Designing an antibody Fv against AAR022Wp

The target is AAR022Wp from Saccharomycetaceae: MTEEPVTKKKRVEGRDGVRPSPTADEPGMPRSTLYISNLNDQVKISTLRTNLYLLFSTFGEVLRIAMSPKLRGQAFVVLSTVDEANLAMISLKDESFFGKPLRIQFSKSDMKEV

The starting Fv, numbered sequentially along its heavy (H:) and light (L:) chains, is: VH: EVKLVESGGGLVQPGGSLSLSCAASGFTFSTSAMTWVRQPPGKALEWLALIINFENIKTTEYSASVKGRFTISRDNSQSILYLQMNALRAEDSATYYCTRALRLFNTPDYWGQGTTLTVSS VL: DIQMTQSPASLSVSVGETVTITCRATKNIKIVLAWYQQKQGRSPQLLVYAASKLADGVPSRFSGSGSGTQFSLRINSLQSEDFGNYYCQHNLYFPFTFGGGTKLEIK

Backbone model:
């Protein structure tokens, strides 16, 4: 298992309750919810959630992070606005996260509030 | 209007302990990221610690210079930020600032007036 | 840890001049950089965040620029109230380190 030092240098948080729907049907349809994949599934979900919150909240107001044991290596990050989601995606694409590059797409469905 | 007021500074002998507080008002404290930053006399600013409370995520981060000796904490019901400082050394002498960090870009946008700690024998 | 190198360390200039202060990071910090002004005896005040966004109430003679590892703060038409110390800080990766500061003095 490869874990970048979970140093205090990158962190994020969130909540479960969103079923992932990875889509590449249409490039770049902007939404306020981001679909994150290629997460290191050898890292505990609670650790991934905390560090996703810390990282994504830098670029916008994170309203929710949805993760589930059934959706290994995946997460949905709900930001307050489409502009914030776009900024986070542009800024963080391929960023190394626990030894693996982040994959970030706009979600096929909008899970913006809850 | 946002207000941050630090207190609790003073004179302490090396090896001693001291607790700082920061009373906050004018914003939603419980969901705000809060930090401590210090400045030794005539020297640059040094980031010390961060505390974030968001839903079920509770996290603290420290600079290497204070980790294991200092503890950041908060009382959301009273809107008070704390810094417990143990095993104090002469190089901990500084003005200590409480800050609110914008959620966006983690940037301290409001600073208190500071409280001064002197560690000397 | 990411180190932030400010230059110059001090600068002596006249009112009305234009100055540029630079800040270099040892790692790509995207645009996640802030500038602060600290007048003698006072707490720091935010000038610029996200590399280029002015904080509320900051005069338009201040501007920030840069991304990645190289950043600048520019002050056009210096006023007497602008003299003091200036600091950059990155806020992307812990620890959120400050630059060493730039002292801006009246010539």
């Amino acid at each position: 298992m490869t874990e970048e030092p979970v140093t205090k240098k990158k962190r994020v948080e969130g909540r479960d309750g969103v079923r992932p729907s990875p889509t590449a049907d249409e490039p770049g349809m902007p939404r306020s919810t981001l679909y994150i994949s290629n997460l290191n599934d050898q890292v505990k979900i609670s650790t991934l959630r905390t560090n996703l919150y810390l990282l994504f909240s830098t670029f916008g107001e994170v309203l929710r992070i949805a993760m589930s044991p059934k959706l290994r290596g995946q997460a949905f990050v709900v930001l307050s606005t489409v502009d914030e989601a776009n900024l986070a995606m542009i800024s963080l694409k391929d960023e190394s996260f626990f030894g693996k590059p982040l994959r970030i797409q706009f979600s096929k469905s909008d899970m913006k509030e809850v | 209007e946002v207000k941050l007021v630090e207190s609790g500074g003073g004179l302490v002998q090396p090896g001693g302990s001291l607790s700082l507080s920061c009373a906050a008002s004018g914003f939603t404290f419980s969901t705000s990221a809060m930090t401590w930053v210090r400045q030794p006399p005539g020297k640059a600013l040094e980031w010390l610690a961060l505390i974030i409370n968001f839903e079920n995520i509770k996290t603290t981060e420290y600079s290497a210079s204070v980790k294991g000796r200092f503890t950041i904490s908060r009382d959301n019901s009273q809107s008070i930020l704390y810094l417990q400082m143990n095993a104090l050394r002469a190089e901990d002498s500084a003005t200590y600032y409480c800050t609110r960090a914008l959620r966006l870009f983690n940037t301290p946008d409001y600073w208190g007036q500071g409280t001064t700690l002197t560690v000397s024998s | 840890d990411i180190q932030m190198t400010q230059s110059p360390a001090s600068l002596s200039v006249s009112v009305g001049e234009t100055v540029t202060i630079t800040c270099r990071a040892t790692k790509n910090i995207k645009i996640v950089l802030a500038w602060y002004q600290q007048k003698q005896g006072r707490s720091p005040q935010l000038l610029v965040y996200a590399a280029s966004k002015l904080a509320d109430g900051v005069p338009s003679r201040f501007s920030g620029s840069g991304s990645g590892t190289q950043f600048s703060l520019r002050i056009n038409s210096l006023q007497s109230e602008d003299f003091g110390n200036y600091y950059c800080q990155h806020n992307l990766y812990f620890p959120f380190t400050f630059g060493g500061g730039t002292k801006l003095e009246i010539k």

Every structure and every effect on binding described here comes from computation, not from measurement.

1. We begin with H:Leu104Lys + L:Val32Ala. The leucine, in CDR-H3, rests on Phe59 and Gly60 of the target, whose residues carry no prefix. The valine, in CDR-L1, lies against Thr58 and Phe59. Predicted affinity is higher, and this design becomes the parent. The pose shifts: the lysine runs along Gly60 and Glu61 and forms a salt bridge with Glu84, while the alanine only grazes Thr58. A positive charge plausibly suits this acidic patch, though the smaller alanine may also help the Fv settle.

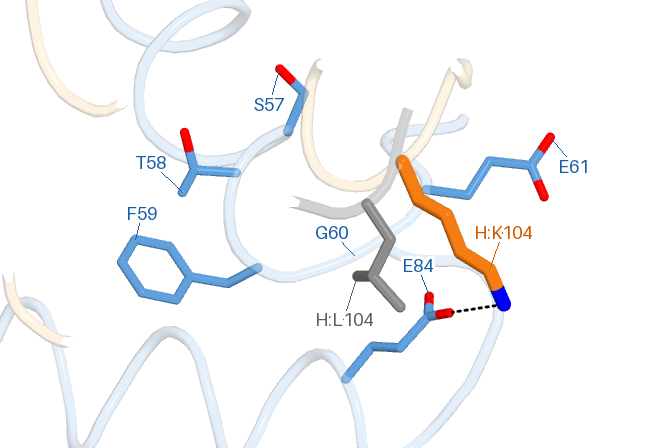
H:Leu104Lys near target Gly60, Glu61 and Glu84, with the old side chain gray, the new one orange and the target's residues blue. These views use one predicted model apiece and draw its polar contacts as dashes; the description keeps to bonds found in a majority of the models.

2. Next comes H:Glu55Val + H:Arg103Met + H:Lys104Met. All three original residues form salt bridges, with Arg49, Glu61 and Glu84 respectively. The calculation strongly disfavors the change, so the parent stays. No reliable pose emerges, which leaves no new contacts to inspect. Uncharged side chains cannot replace those ion pairs, and losing them together is the likely cause.

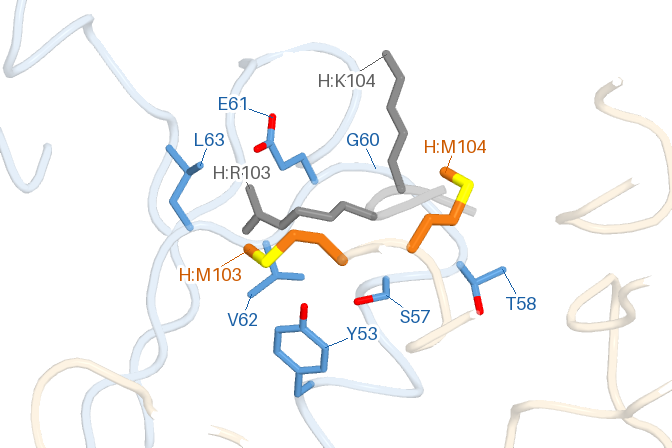
H:Arg103Met and H:Lys104Met beside target Gly60, Glu61 and Val62.

3. Now take H:Glu55Asp + L:Lys30Phe + L:Phe96Leu. H:Glu55 pairs with Arg49. L:Lys30 touches Phe59, hydrogen-bonds to the Ser91 backbone and pairs with Glu95, while L:Phe96 has no steady partner. The combination is predicted to be beneficial and is carried forward. L:Phe30 lies against Phe59, Ser91, Leu92 and Glu95, L:Leu96 reaches Leu54, and the aspartate merely brushes Arg64 and Ile65. Two salt bridges are gone, so added nonpolar packing probably more than compensates.

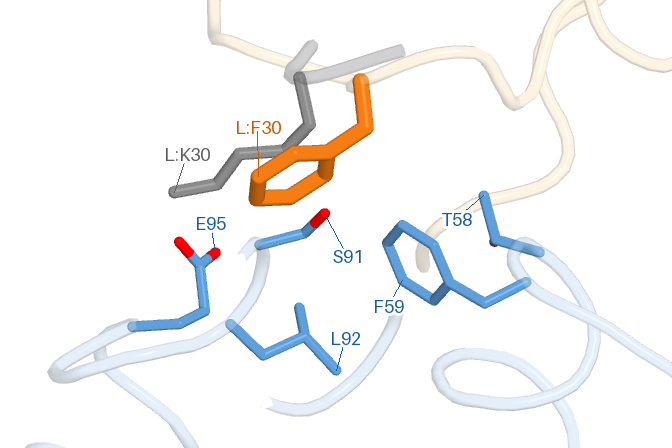
L:Lys30Phe among target Phe59, Ser91, Leu92 and Glu95.

4. In CDR-H2 we try H:Ile52Thr + H:Thr59Ala. The isoleucine leans on Tyr53, and the threonine hydrogen-bonds to Thr50. This pair is predicted to be neutral, and we keep the parent. H:Thr52 makes no lasting contact, and H:Ala59 touches Thr50 without the hydrogen bond. Neither original interaction seems essential here.

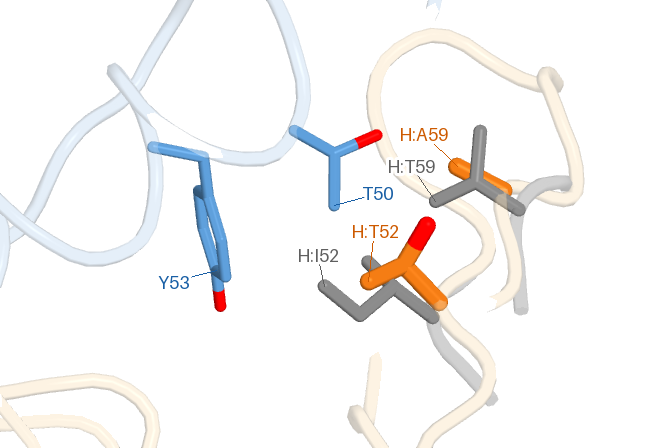
H:Ile52Thr and H:Thr59Ala with target Thr50 and Tyr53.

5. This trial is H:Phe54Gln + H:Asp55Glu + H:Pro108Met. The phenylalanine sits on Tyr53 and Leu63, the aspartate skims Arg64 and Ile65, and the proline has no regular contact. The design ranks about level with the parent, which remains. The glutamine packs against Tyr53 and hydrogen-bonds to it, and the other two residues find no steady partner. An aromatic ring appears dispensable at H:54, perhaps because a polar contact can stand in.

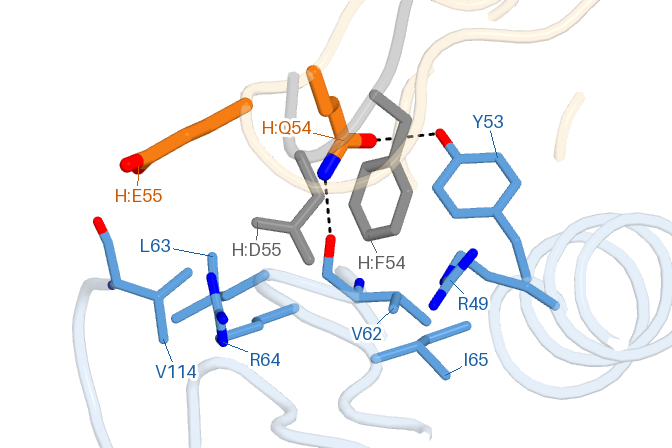
H:Phe54Gln and H:Asp55Glu near target Arg49, Tyr53, Leu63 and Arg64.

6. Consider H:Phe105Thr + L:Phe30Val. The heavy-chain ring lies on Thr58, with its backbone hydrogen-bonded to that of Ser57. The light-chain ring covers Phe59, Ser91, Leu92 and Glu95. Predicted affinity is much lower, and the parent stands. The threonine hardly reaches Ser57 and Thr58, losing the backbone bond, and the valine keeps only Phe59. These short, branched side chains probably cannot cover the same surface, though we cannot say which loss costs more.

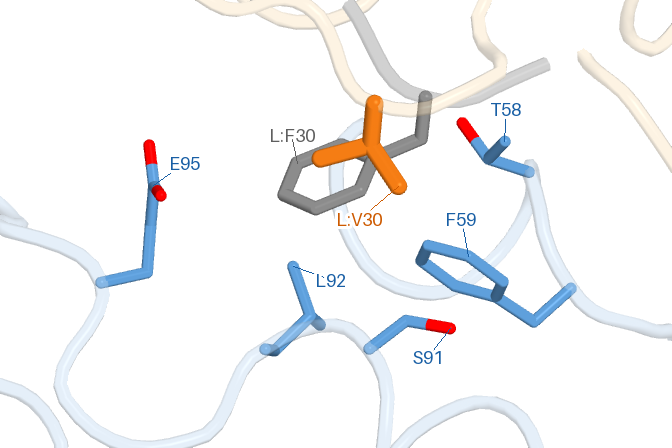
L:Phe30Val with target Phe59, Ser91, Leu92 and Glu95.

7. We turn to H:Ile57Val + L:Ile31Val. The first isoleucine packs against Arg49, and the second only grazes Thr58. The mutations are predicted to be harmless but bring no gain, so the parent is unchanged. Each valine keeps the same contact, suggesting that the missing methyl groups were doing little.

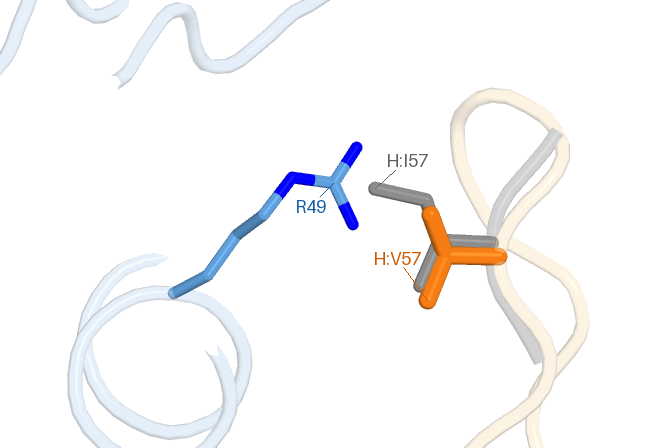
H:Ile57Val beside target Arg49.

8. Here we have H:Phe54Leu + H:Asn106Gly. The phenylalanine rests on Tyr53 and Leu63, and the asparagine on Leu54 of the target. The calculation favors this design, making it the new parent. The leucine packs on the strand at Arg64 and Ile65, and its backbone hydrogen-bonds to Arg49. The glycine just brushes Ser57. Elsewhere, H:Ala33 meets Tyr53, H:Thr59 meets Ser46 and framework H:Glu61 meets Thr50. Less bulk at either mutated position may let the heavy chain sit more snugly along the helix.

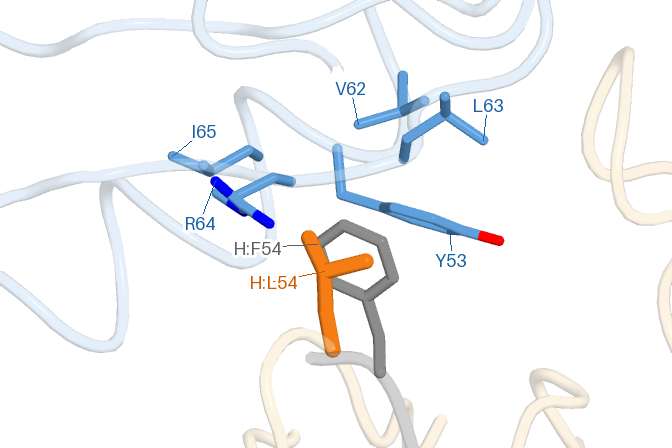
H:Phe54Leu with target Tyr53, Leu63, Arg64 and Ile65.

9. The next set is H:Ile52Pro + H:Ile57Val + H:Gly106Ser. In the parent, these residues touch Tyr53, Arg49 and, faintly, Ser57. The set is predicted to be harmful and is dropped. The valine adds Thr50 and Ile65, and the serine hydrogen-bonds to Ser57. But the proline leaves Tyr53, as does H:Ala33, and H:Leu54 slips off Arg64 and Ile65. Since the earlier parent tolerated H:Val57 and H:Thr52, proline's backbone constraint or the added bulk at H:106 seems the likelier cause.

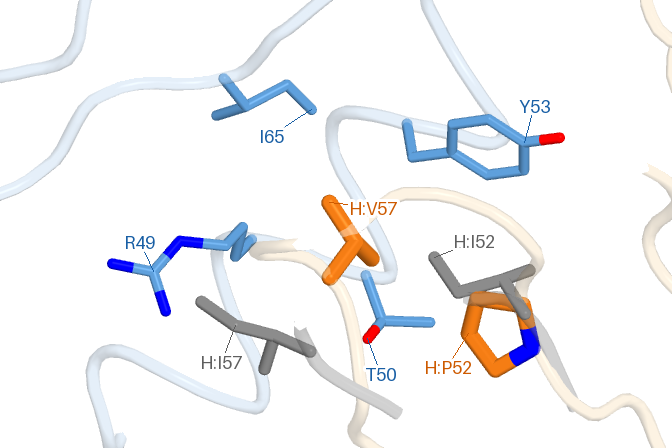
H:Ile57Val and H:Ile52Pro near target Arg49, Thr50, Tyr53 and Ile65, with the old binder laid onto the new pose.

10. Now we make H:Ala33Leu + H:Lys58Ile. The alanine, in CDR-H1, touches Tyr53, while the lysine has no stable contact with the target. This design ranks worse, and the parent holds. The leucine still meets Tyr53, and the isoleucine gains no partner. Further away, L:Leu92 loses Thr58, but the contacts offer no clear explanation.

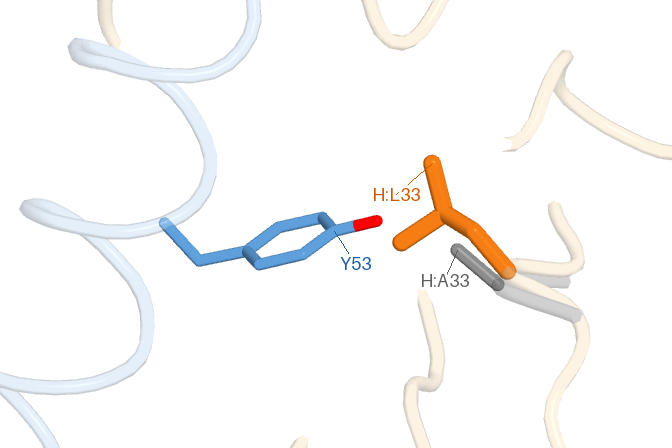
H:Ala33Leu next to target Tyr53.

11. We follow with H:Ala33Leu + L:Phe94Ala. The alanine again starts on Tyr53, and the CDR-L3 phenylalanine spans Thr50, Asn51 and Leu54. Predicted affinity is about the same, so we stay with the parent. H:Leu33 keeps Tyr53. The ring's packing disappears, but the L:Ala94 backbone hydrogen-bonds to Asn51 and the L:Leu92 backbone to that of Leu55, which may compensate. Leucine can apparently be accommodated at H:33, casting some suspicion on H:Lys58Ile in the previous trial.

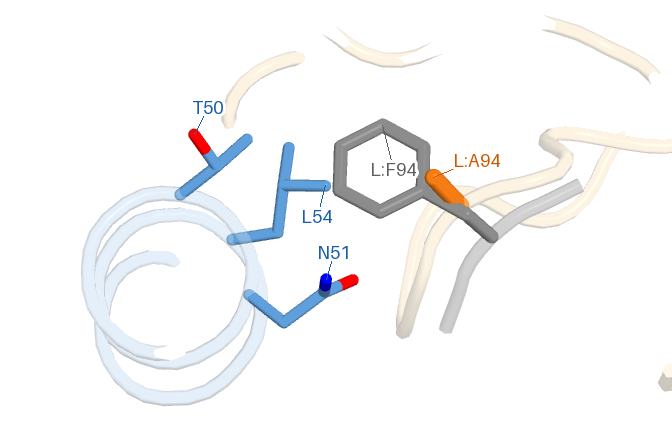
L:Phe94Ala with target Thr50, Asn51 and Leu54.

12. Take H:Phe105Leu + L:Asn91Gln. The phenylalanine has its ring on Thr58 and its backbone bonded to Ser57, and the asparagine lightly touches Leu54 and Thr58. The pair is predicted to be deleterious and is set aside. The glutamine remains just as marginal, while the leucine only skims Leu54 and Ser57. As with threonine in trial 6, the backbone bond goes, so the ring may hold this stretch of CDR-H3 in place.

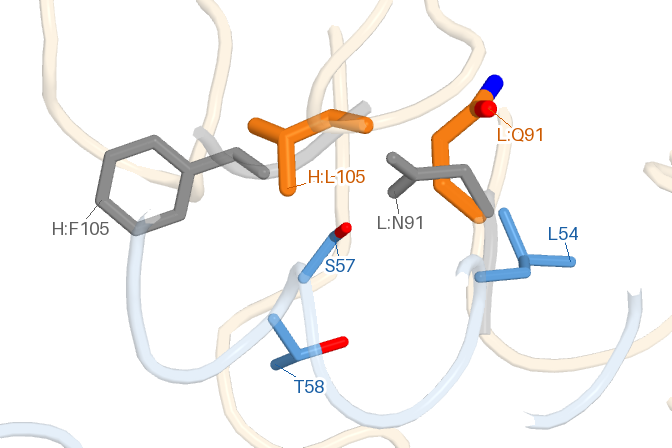
H:Phe105Leu and L:Asn91Gln near target Leu54, Ser57 and Thr58.

13. This trial combines H:Leu54Asp + L:Leu92Ile. The heavy-chain leucine lies on Arg64 and Ile65 and bonds to Arg49 through its backbone. The light-chain leucine lies on Leu55 and Thr58. Predicted affinity is lower, and the parent is retained. The isoleucine keeps both contacts. The new aspartate pairs with Arg49 and bonds to the Ile65 backbone, but neighboring H:Asp55 loses those very interactions. The adjacent acids seem to compete, adding charge without adding a salt bridge.

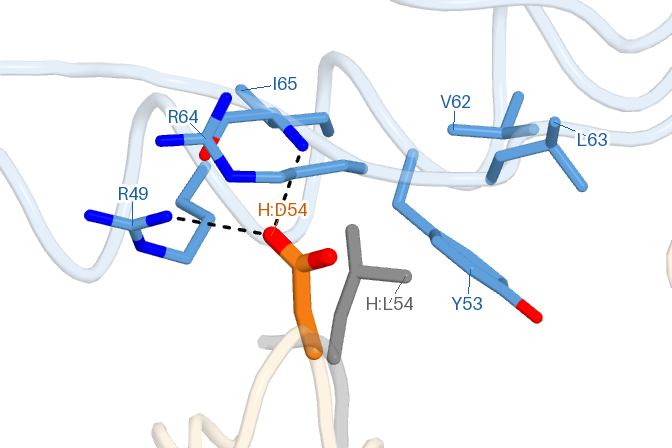
H:Leu54Asp near target Arg49, Arg64 and Ile65.

14. Here the mutations are H:Ala33Pro + L:Leu92Gln. The alanine touches Tyr53, and the leucine covers Leu55 and Thr58. The calculation disfavors them, leaving the parent in place. The glutamine hydrogen-bonds to Thr58 and the Leu55 backbone, but the pose shifts. The proline makes no steady contact, H:Ile52 leaves Tyr53, and H:Leu54 leaves Arg64 and Ile65. The new hydrogen bonds probably cannot repay that disrupted packing, whichever mutation causes it.

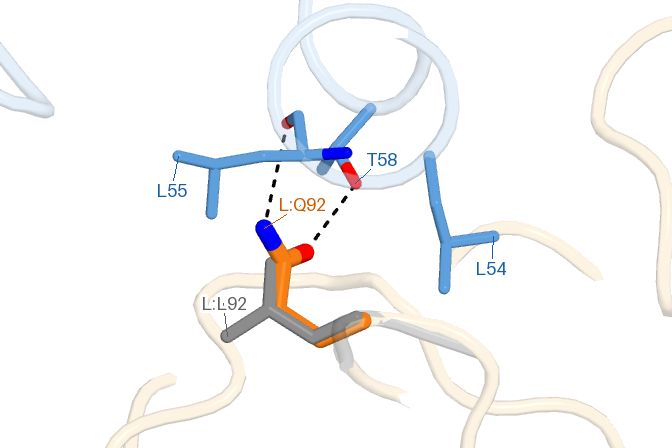
L:Leu92Gln with target Leu54, Leu55 and Thr58.

The best design is therefore the one from trial 8, which ranks far better than the start and has a confidently predicted interface. It carries H:Phe54Leu + H:Glu55Asp + H:Leu104Lys + H:Asn106Gly + L:Lys30Phe + L:Val32Ala + L:Phe96Leu.

Its sequence is: VH: EVKLVESGGGLVQPGGSLSLSCAASGFTFSTSAMTWVRQPPGKALEWLALIINLDNIKTTEYSASVKGRFTISRDNSQSILYLQMNALRAEDSATYYCTRALRKFGTPDYWGQGTTLTVSS VL: DIQMTQSPASLSVSVGETVTITCRATKNIFIALAWYQQKQGRSPQLLVYAASKLADGVPSRFSGSGSGTQFSLRINSLQSEDFGNYYCQHNLYFPLTFGGGTKLEIK

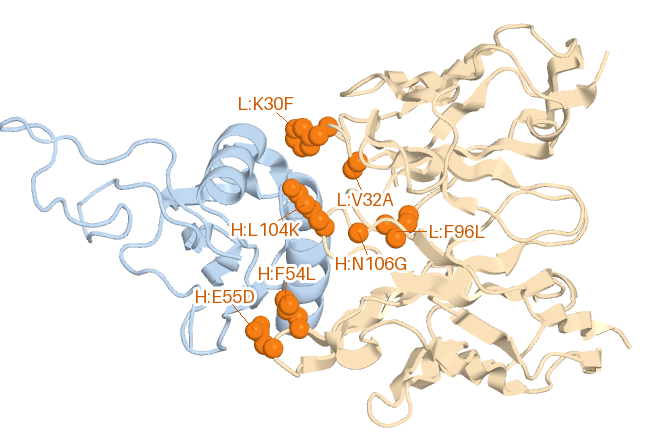
The whole final complex, with the target pale blue, the binder pale orange and the side chains that differ from the start as orange spheres.

So what does this target want? Because the mutations came in groups, each preference is an inference. The predictions favor matching charges on either side of the helix that includes Arg49 through Phe59: H:Arg103 and H:Lys104 facing Glu61 and Glu84, and H:Asp55 facing Arg49 and Arg64. They favor aromatic rings at H:105, over Thr58, and at L:30, over Phe59 and Leu92. Leucine suits H:54, against Arg64 and Ile65, and small residues suit H:106 and L:32. There appears to be more latitude at H:57, H:59, L:31 and L:94.

The predictions argue against stripping the charged residues together, shrinking the rings at H:105 and L:30, placing a second acid at H:54, or putting proline at H:33 or H:52. New hydrogen bonds are not enough to earn a better prediction when the surrounding packing is lost.